Mutating a nanobody against a Hydrocarboniphaga protein

Our target is a putative polyhydroxyalkanoic acid system protein from Hydrocarboniphaga: MADIEVVRAHGRSVAEARQIVDGLIGKLAKEFDLKHAWDGDTLKFERSGLSGQMAITAQDVKISAKLGMLLKPMKGRIEKEILGMLDRKLA

Our binder starts as this nanobody, numbered sequentially along its chain: QVQLVESGGGSVQAGGSLRLSCAASGSLGDYDTVGWFRQAPGKEREGVAALFTGDGSTYYANSVKGRFTVSLDNAKNTVYLQMNSLKPEDTALYYCAALRLLRGSLGLSPPAYYWGQGTQVTVSA

In silico complex, binder last:
Amino acid sequence: MADIEVVRAHGRSVAEARQIVDGLIGKLAKEFDLKHAWDGDTLKFERSGLSGQMAITAQDVKISAKLGMLLKPMKGRIEKEILGMLDRKLA
Amino acid sequence: QVQLVESGGGSVQAGGSLRLSCAASGSLGDYDTVGWFRQAPGKEREGVAALFTGDGSTYYANSVKGRFTVSLDNAKNTVYLQMNSLKPEDTALYYCAALRLLRGSLGLSPPAYYWGQGTQVTVSA
């Protein structure tokens, strides 16, 4: 039951996509105090009020996130920002 | 430092109504989201309702949809929870809460959760 689910195709290898996602989460984790860890080709992240994952396949990156009550009203804005970042980094 | 103060709790019979208030010491414009949580004895605290201060968008827990309404009065710097058709299972300590979002490369505010001390709501069968 994720509040946010987005999928974006990539034209890269899994290794390249993984490096891009790792760089992105590193910046986000520093600025937003997120804990994160890889489980295979899936990056898991969390903080109070936000948790989720970025799963990498040969074809796409799938992002799912659960939002705490105080973030639920902003679901659409958060989703738009995530898509913008992915489009800039994976294009 | 912001302070949130709840009021309006009390005892009511099932089917009744109560309106909770949450007054903020600072401008509500300094928060991205305000809302209400509750905790019944022996249970974990749960989210009840939330309101985005920018455009008034709201979200409710399924257990309270159609019965509870969260609202904001900017002139009074106060957020409300109107609780109608109250049930015994709504008995809990109700907390007002506020959040500022992190905006690192997208903004500069650190995450901050602010909580009131709570106001008791007791609903008799």
């Amino acid at each position: 039951m994720a509040d946010i689910e987005v999928v974006r195709a990539h034209g890269r290898s899994v290794a390249e996509a993984r490096q891009i996602v790792d760089g992105l989460i590193g910046k986000l984790a520093k600025e937003f105090d997120l804990k994160h860890a890889w489980d295979g080709d899936t990056l898991k992240f969390e903080r109070s009020g936000l948790s989720g994952q970025m799963a990498i396949t040969a074809q796409d990156v799938k992002i799912s996130a659960k939002l705490g009550m105080l973030l639920k009203p902003m679901k659409g804005r958060i989703e738009k920002e995530i898509l913008g970042m992915l489009d800039r980094k994976l294009a | 430092q912001v302070q949130l103060v709840e009021s309006g709790g009390g005892s009511v019979q099932a089917g009744g109504s109560l309106r909770l208030s949450c007054a903020a010491s600072g401008s509500l414009g300094d928060y991205d989201t305000v809302g209400w949580f509750r905790q019944a004895p022996g249970k974990e605290r749960e989210g009840v309702a939330a309101l985005f201060t920018g455009d008034g968008s709201t979200y409710y827990a399924n257990s309270v949809k159609g019965r509870f309404t969260v609202s904001l009065d900017n002139a009074k710097n106060t957020v409300y929870l109107q609780m109608n058709s109250l049930k015994p299972e709504d008995t809990a300590l109700y907390y007002c809460a506020a959040l500022r979002l992190l905006r690192g490369s997208l903004g500069l505010s650190p995450p901050a959760y602010y909580w009131g001390q709570g106001t008791q709501v007791t609903v008799s069968a």

Every structure and outcome here is computed, with nothing measured.

We begin with Phe52Lys/Leu101Thr, which is predicted to be about neutral for binding. In CDR2, position 52 trades the target's Met74 for its Pro73. In CDR3, position 101 gives up packing against target Leu71 and Met74 for a hydrogen bond to Arg77. Perhaps these exchanges cancel. The starting design remains the template, the best design so far, on which each round builds.

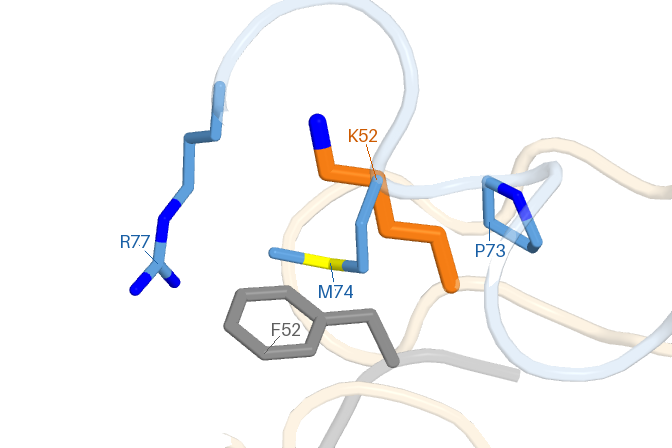
Phe52Lys beside target Pro73, Met74 and Arg77, with the old side chain gray, the new one orange and the target's residues blue. In every panel, a dashed line is a polar contact in that particular model; the discussion ignores those that don't recur across predictions.

Round two is Ala50Trp, and the predicted outcome is a loss of affinity. This CDR2 alanine nestles against target Met69, Leu70 and Pro73. With tryptophan the binder cannot be placed reliably, possibly for lack of room. We keep alanine.

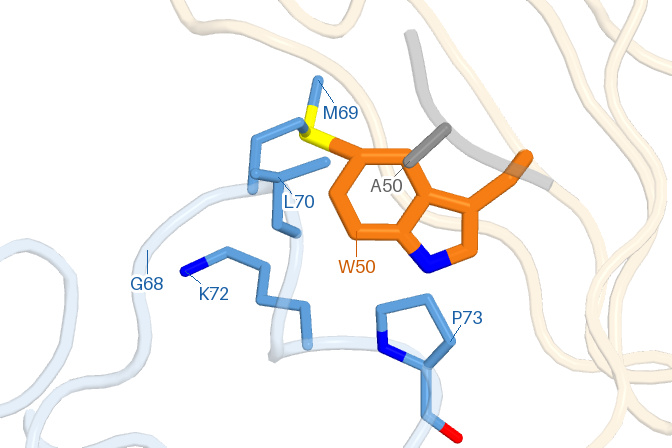
Ala50Trp with target Met69, Leu70, Lys72 and Pro73.

According to the prediction, Thr33Ser makes the binder better at holding the target. Both versions of this CDR1 residue lie against target Leu70 and hydrogen-bond to its backbone. Serine keeps the hydroxyl and sheds a methyl group, but the contacts don't explain the gain. Ser33 joins the template.

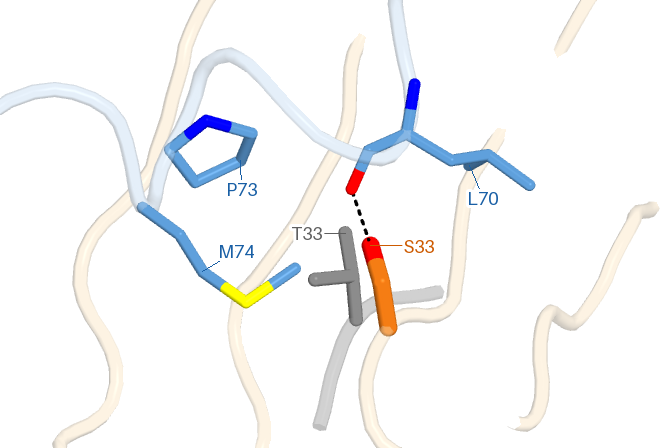
Thr33Ser near target Leu70, Pro73 and Met74.

Next we evaluate Gly35Trp/Phe52Val, which badly hurts modelled binding. In the template, Gly35 of CDR1 just grazes target Leu70, while Phe52 rests on target Met74 and Arg77. The mutant has no dependable binding geometry, so crowding at 35 and lost packing at 52 are only guesses.

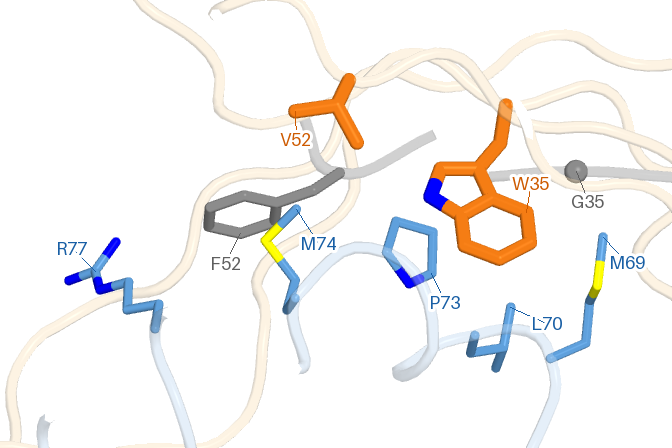
Gly35Trp/Phe52Val with target Leu70, Met74 and Arg77.

Honestly, the Ala50Val/Ser57Met mutant looks like a big step backward in the prediction. Both CDR2 side chains grow, one from a snug seat against target Met69, Leu70 and Pro73, the other from a glancing contact with that proline. The resulting complex is too uncertain to read, though it again hints at limited space around position 50.

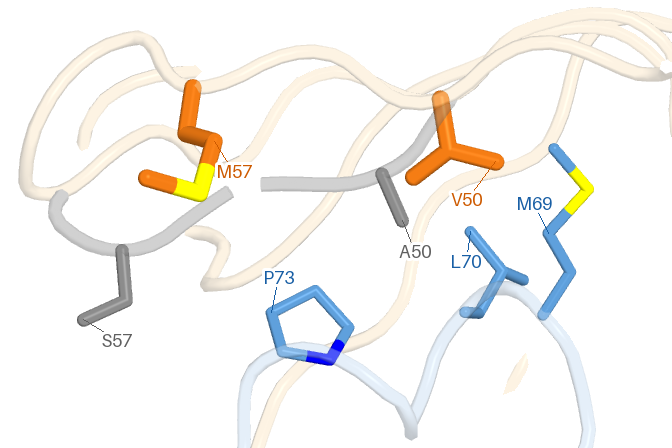
Ala50Val/Ser57Met beside target Met69, Leu70 and Pro73.

In round six, Gly35Asn/Tyr59Met is predicted to be strongly unfavorable for binding. It adds a polar side chain near the target's greasy Leu70 and removes a CDR2 ring that covers target Met69, Lys72 and Pro73. Either could be costly, and no trustworthy pose emerges to tell us which. The template still carries only Thr33Ser.

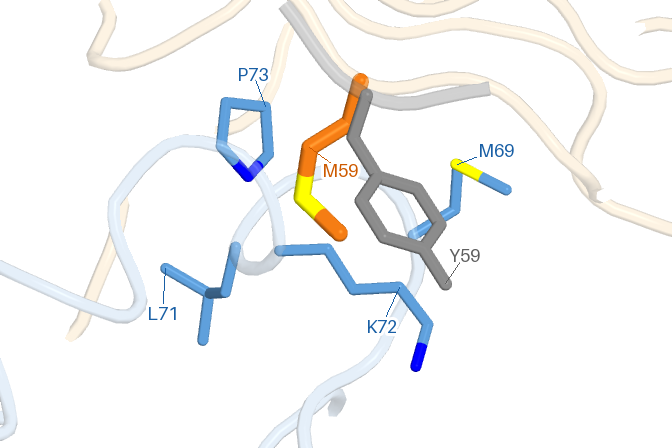
Tyr59Met laid onto the earlier design's pose, with target Met69, Lys72 and Pro73.

For Phe52Arg/Pro111Tyr, the predicted outcome is a large gain of affinity. Arg52 lies against target Pro73 and Met74, where phenylalanine met Met74 and Arg77. In CDR3, proline reached only target Arg47, whereas tyrosine also reaches Leu50 and Leu71, plausibly covering more hydrophobic surface.

The binder also repositions. Its Asp32 picks up target Met74, its Ser33 picks up target Pro73, its Leu101 exchanges target Leu71 for Arg77, and its Tyr59 leaves target Met69. We can't divide the credit, and both mutations enter the template.

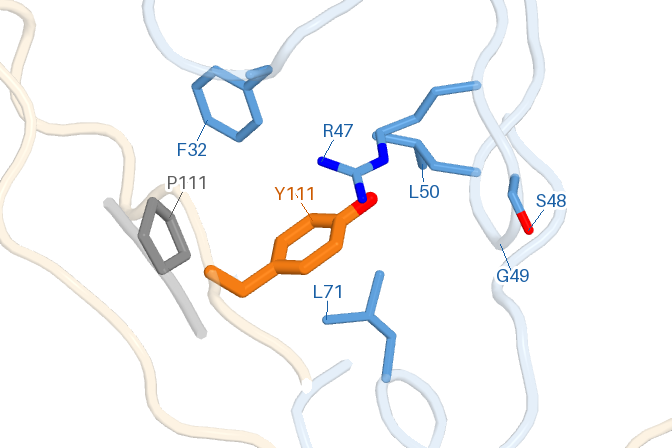
Pro111Tyr, with the old binder laid onto the new pose, among target Arg47, Leu50 and Leu71.

According to the prediction, Gly107Gln/Ser109Tyr makes the binder much worse at holding the target. In CDR3, Ser109 hydrogen-bonds to target Arg77 and Glu81, and its backbone also bonds to that glutamate. Tyrosine forfeits all this and merely brushes target Glu31. Position 107 loses its faint contact with target Glu81 and Arg88, and binder Ser105 loses its bonds to target Glu31. A new salt bridge from binder Asp32 to target Arg77 apparently cannot compensate.

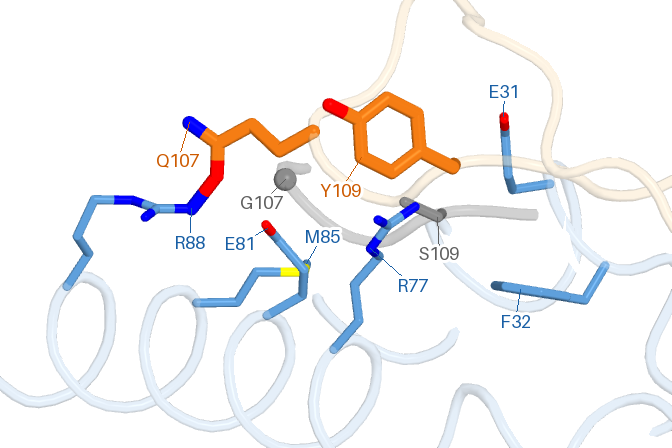
Gly107Gln/Ser109Tyr with target Glu31, Arg77, Glu81 and Arg88.

We then evaluate Ser109Trp/Tyr113Val, which hurts predicted binding. Tryptophan leans on target Glu81 without serine's hydrogen bonds, while valine, further along CDR3, retains the contact with target Leu70. Binder Arg52 also ends up near target Arg77, positive beside positive. Lost bonds and repulsion may both contribute, and the template stands.

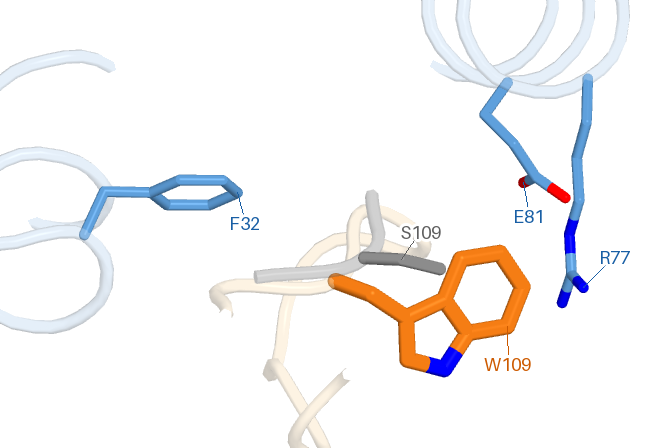
Ser109Trp near target Phe32, Arg77 and Glu81.

Frankly, the Gly104Ser/Tyr111Pro mutant looks like a step backward as modelled. Position 104 in CDR3 only skims the target around Glu31, before and after. The restored proline touches target Phe32 and Leu71 but misses Arg47 and Leu50, and binder Ser105 loses its backbone bond to target Glu31. That fits a useful role for Tyr111, without isolating it.

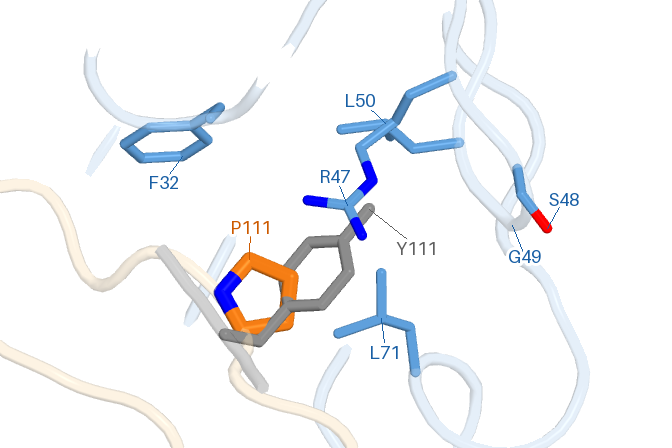
Tyr111Pro among target Phe32, Arg47, Leu50 and Leu71.

In round eleven, Arg52Ile/Pro110His is computed to be very unfavorable for binding. Isoleucine keeps target Pro73 but drops Met74, and histidine in CDR3 keeps target Phe32 but drops Glu31. Binder Ser33 also parts from target Pro73, and binder Leu106 from target Lys27. The packing seems to thin across the interface, and we take neither mutation.

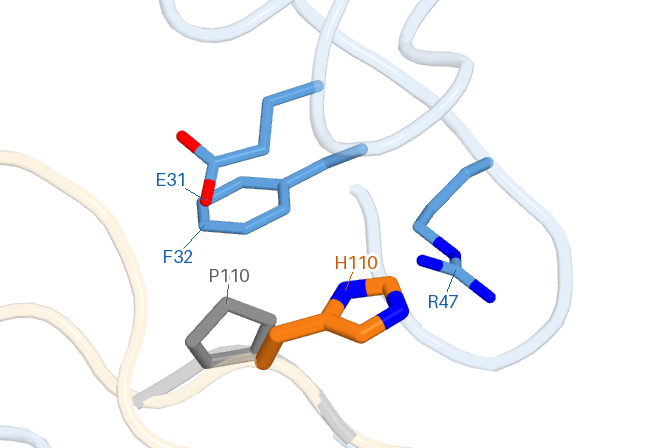
Pro110His beside target Glu31, Phe32 and Arg47.

Now Ser105Leu/Tyr111Arg, where the predicted outcome is a large loss of affinity. Leucine's side chain cannot hydrogen-bond to target Glu31 as serine's did, and it settles against target Glu81 and Met85 instead. Arg111 finds no lasting contact, perhaps because a positive charge suits neither the target's Arg47 nor the nearby leucines. The binder shifts, its Leu106 leaving target Leu24, Lys27 and Leu28 for Phe32. The template is unchanged.

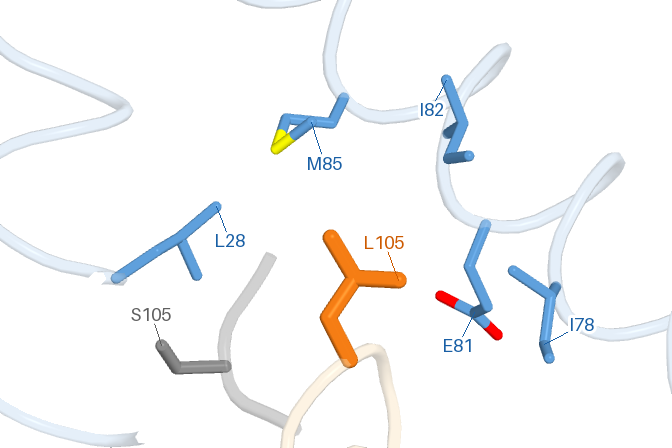
Ser105Leu, with the old binder laid onto the new pose, near target Leu28, Glu81 and Met85.

The prediction says Gly54Ser/Pro110Lys makes the binder better at holding the target. Position 54 in CDR2 has no stable contact either way. Lysine lies against target Glu31 and Phe32, as proline did, and its charge may suit the glutamate, though no salt bridge appears. Binder Arg52 gains a hydrogen bond to the backbone of target Pro73, while binder Leu106 and Leu108 shed some packing. The cause stays uncertain, and both mutations join the template.

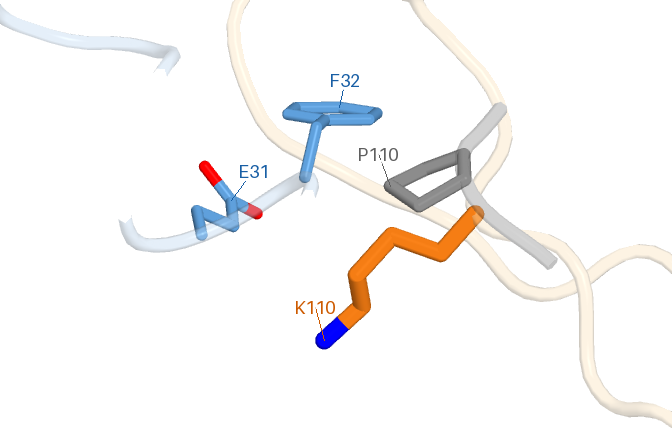
Pro110Lys beside target Glu31 and Phe32.

We evaluate Leu101Trp/Ser109Tyr next, and it severely hurts predicted binding. Tryptophan keeps leucine's contacts with target Met74 and Arg77 and adds Ile78. But tyrosine again gives up the bonds to target Glu81, binder Leu106 loses its backbone bond to target Arg88, and binder Leu106 and Leu108 both leave target Leu28. Replacing Ser109 may unsettle the whole loop, and we drop the pair.

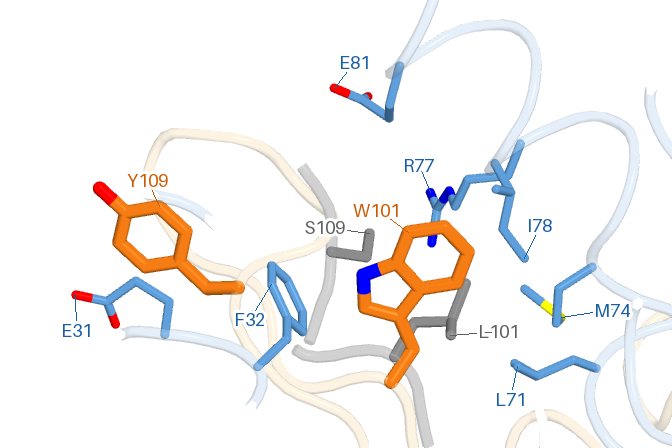
Leu101Trp/Ser109Tyr with target Phe32, Met74, Arg77, Ile78 and Glu81.

Honestly, the Gly35Met mutant looks like a step backward in the computation. Methionine makes real contact with target Leu70, which glycine hardly reached. Yet binder Phe37 loses target Met69, binder Ala50 loses target Leu70, and binder Tyr59 loses target Lys72. Filling this gap seems to displace the neighbors, so glycine stays.

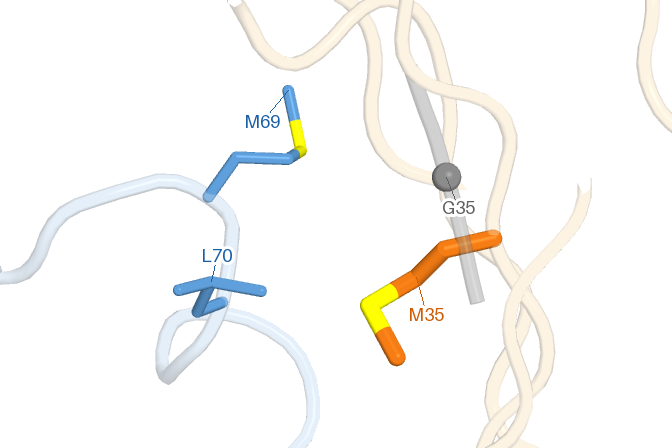
Gly35Met beside target Met69 and Leu70.

In round sixteen, Arg52Trp/Tyr111Ile is predicted to be highly unfavorable for binding. Tryptophan still covers target Pro73 and Met74 but lacks arginine's bond to the proline's backbone, and binder Ser33 and Ala50 lose that proline too. Isoleucine keeps target Leu71 and adds a backbone hydrogen bond to Arg47. The looser fit around target Pro73 may explain the loss.

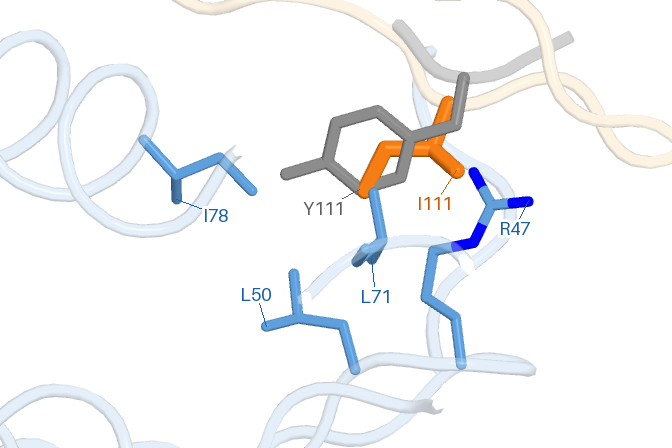
Tyr111Ile among target Arg47, Leu50, Leu71 and Ile78.

For Ala50Tyr, the predicted outcome is a large loss of affinity. Tyrosine hydrogen-bonds to the backbone of target Met69 and touches Met69, Lys72 and Pro73, which sounds attractive. However, alanine's contact with target Leu70 is gone, and binder Tyr59 loses target Lys72. As with tryptophan and valine, size is a plausible problem, and alanine remains.

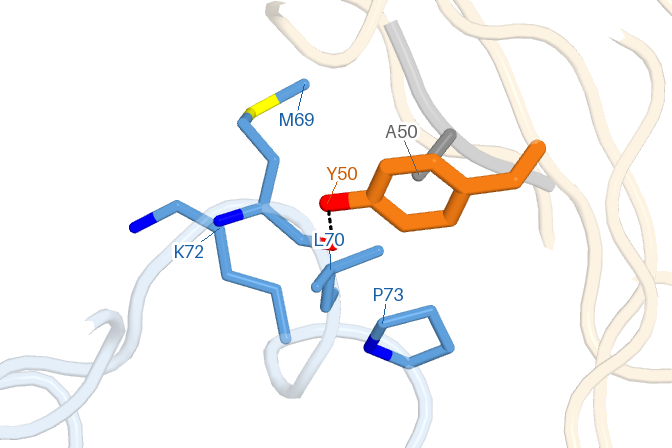
Ala50Tyr with target Met69, Leu70, Lys72 and Pro73.

The best design therefore carries Thr33Ser/Phe52Arg/Gly54Ser/Pro110Lys/Pro111Tyr. Its interface is modelled with confidence, and it is predicted to bind far better than the start.

Here is its sequence: QVQLVESGGGSVQAGGSLRLSCAASGSLGDYDSVGWFRQAPGKEREGVAALRTSDGSTYYANSVKGRFTVSLDNAKNTVYLQMNSLKPEDTALYYCAALRLLRGSLGLSKYAYYWGQGTQVTVSA

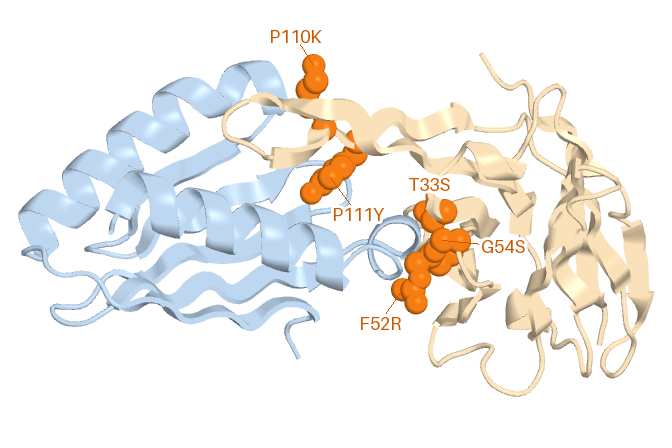
The whole final complex, with the target pale blue, the binder pale orange and side chains that differ from the start as orange spheres.

So what does this target want? The predictions favor a close, largely hydrophobic fit around its stretch from Met69 to Met74, supplied by binder Phe37, Ala50, Tyr59, Leu99, Leu101 and Tyr113. They favor small binder residues there too: serine at 33, bonding to the target backbone, glycine at 35 and alanine at 50. Arginine at 52 and tyrosine at 111 are favored as a pair, the first offering packing and a hydrogen bond at target Pro73, the second a ring against target Leu71.

Along the target's helices, the predictions favor small hydrogen-bonding side chains in CDR3, with Ser105 facing target Glu31 and Ser109 facing target Glu81. Between them, binder Leu106 and Leu108 cover target Leu28. Lysine at 110, against target Glu31 and Phe32, is favored in company with serine at 54.

They disfavor larger side chains at 35 and 50, even ones that make new contacts. They also disfavor every tested design that replaces Ser105, Ser109, Arg52 or Tyr111, although that evidence comes entirely from paired mutations.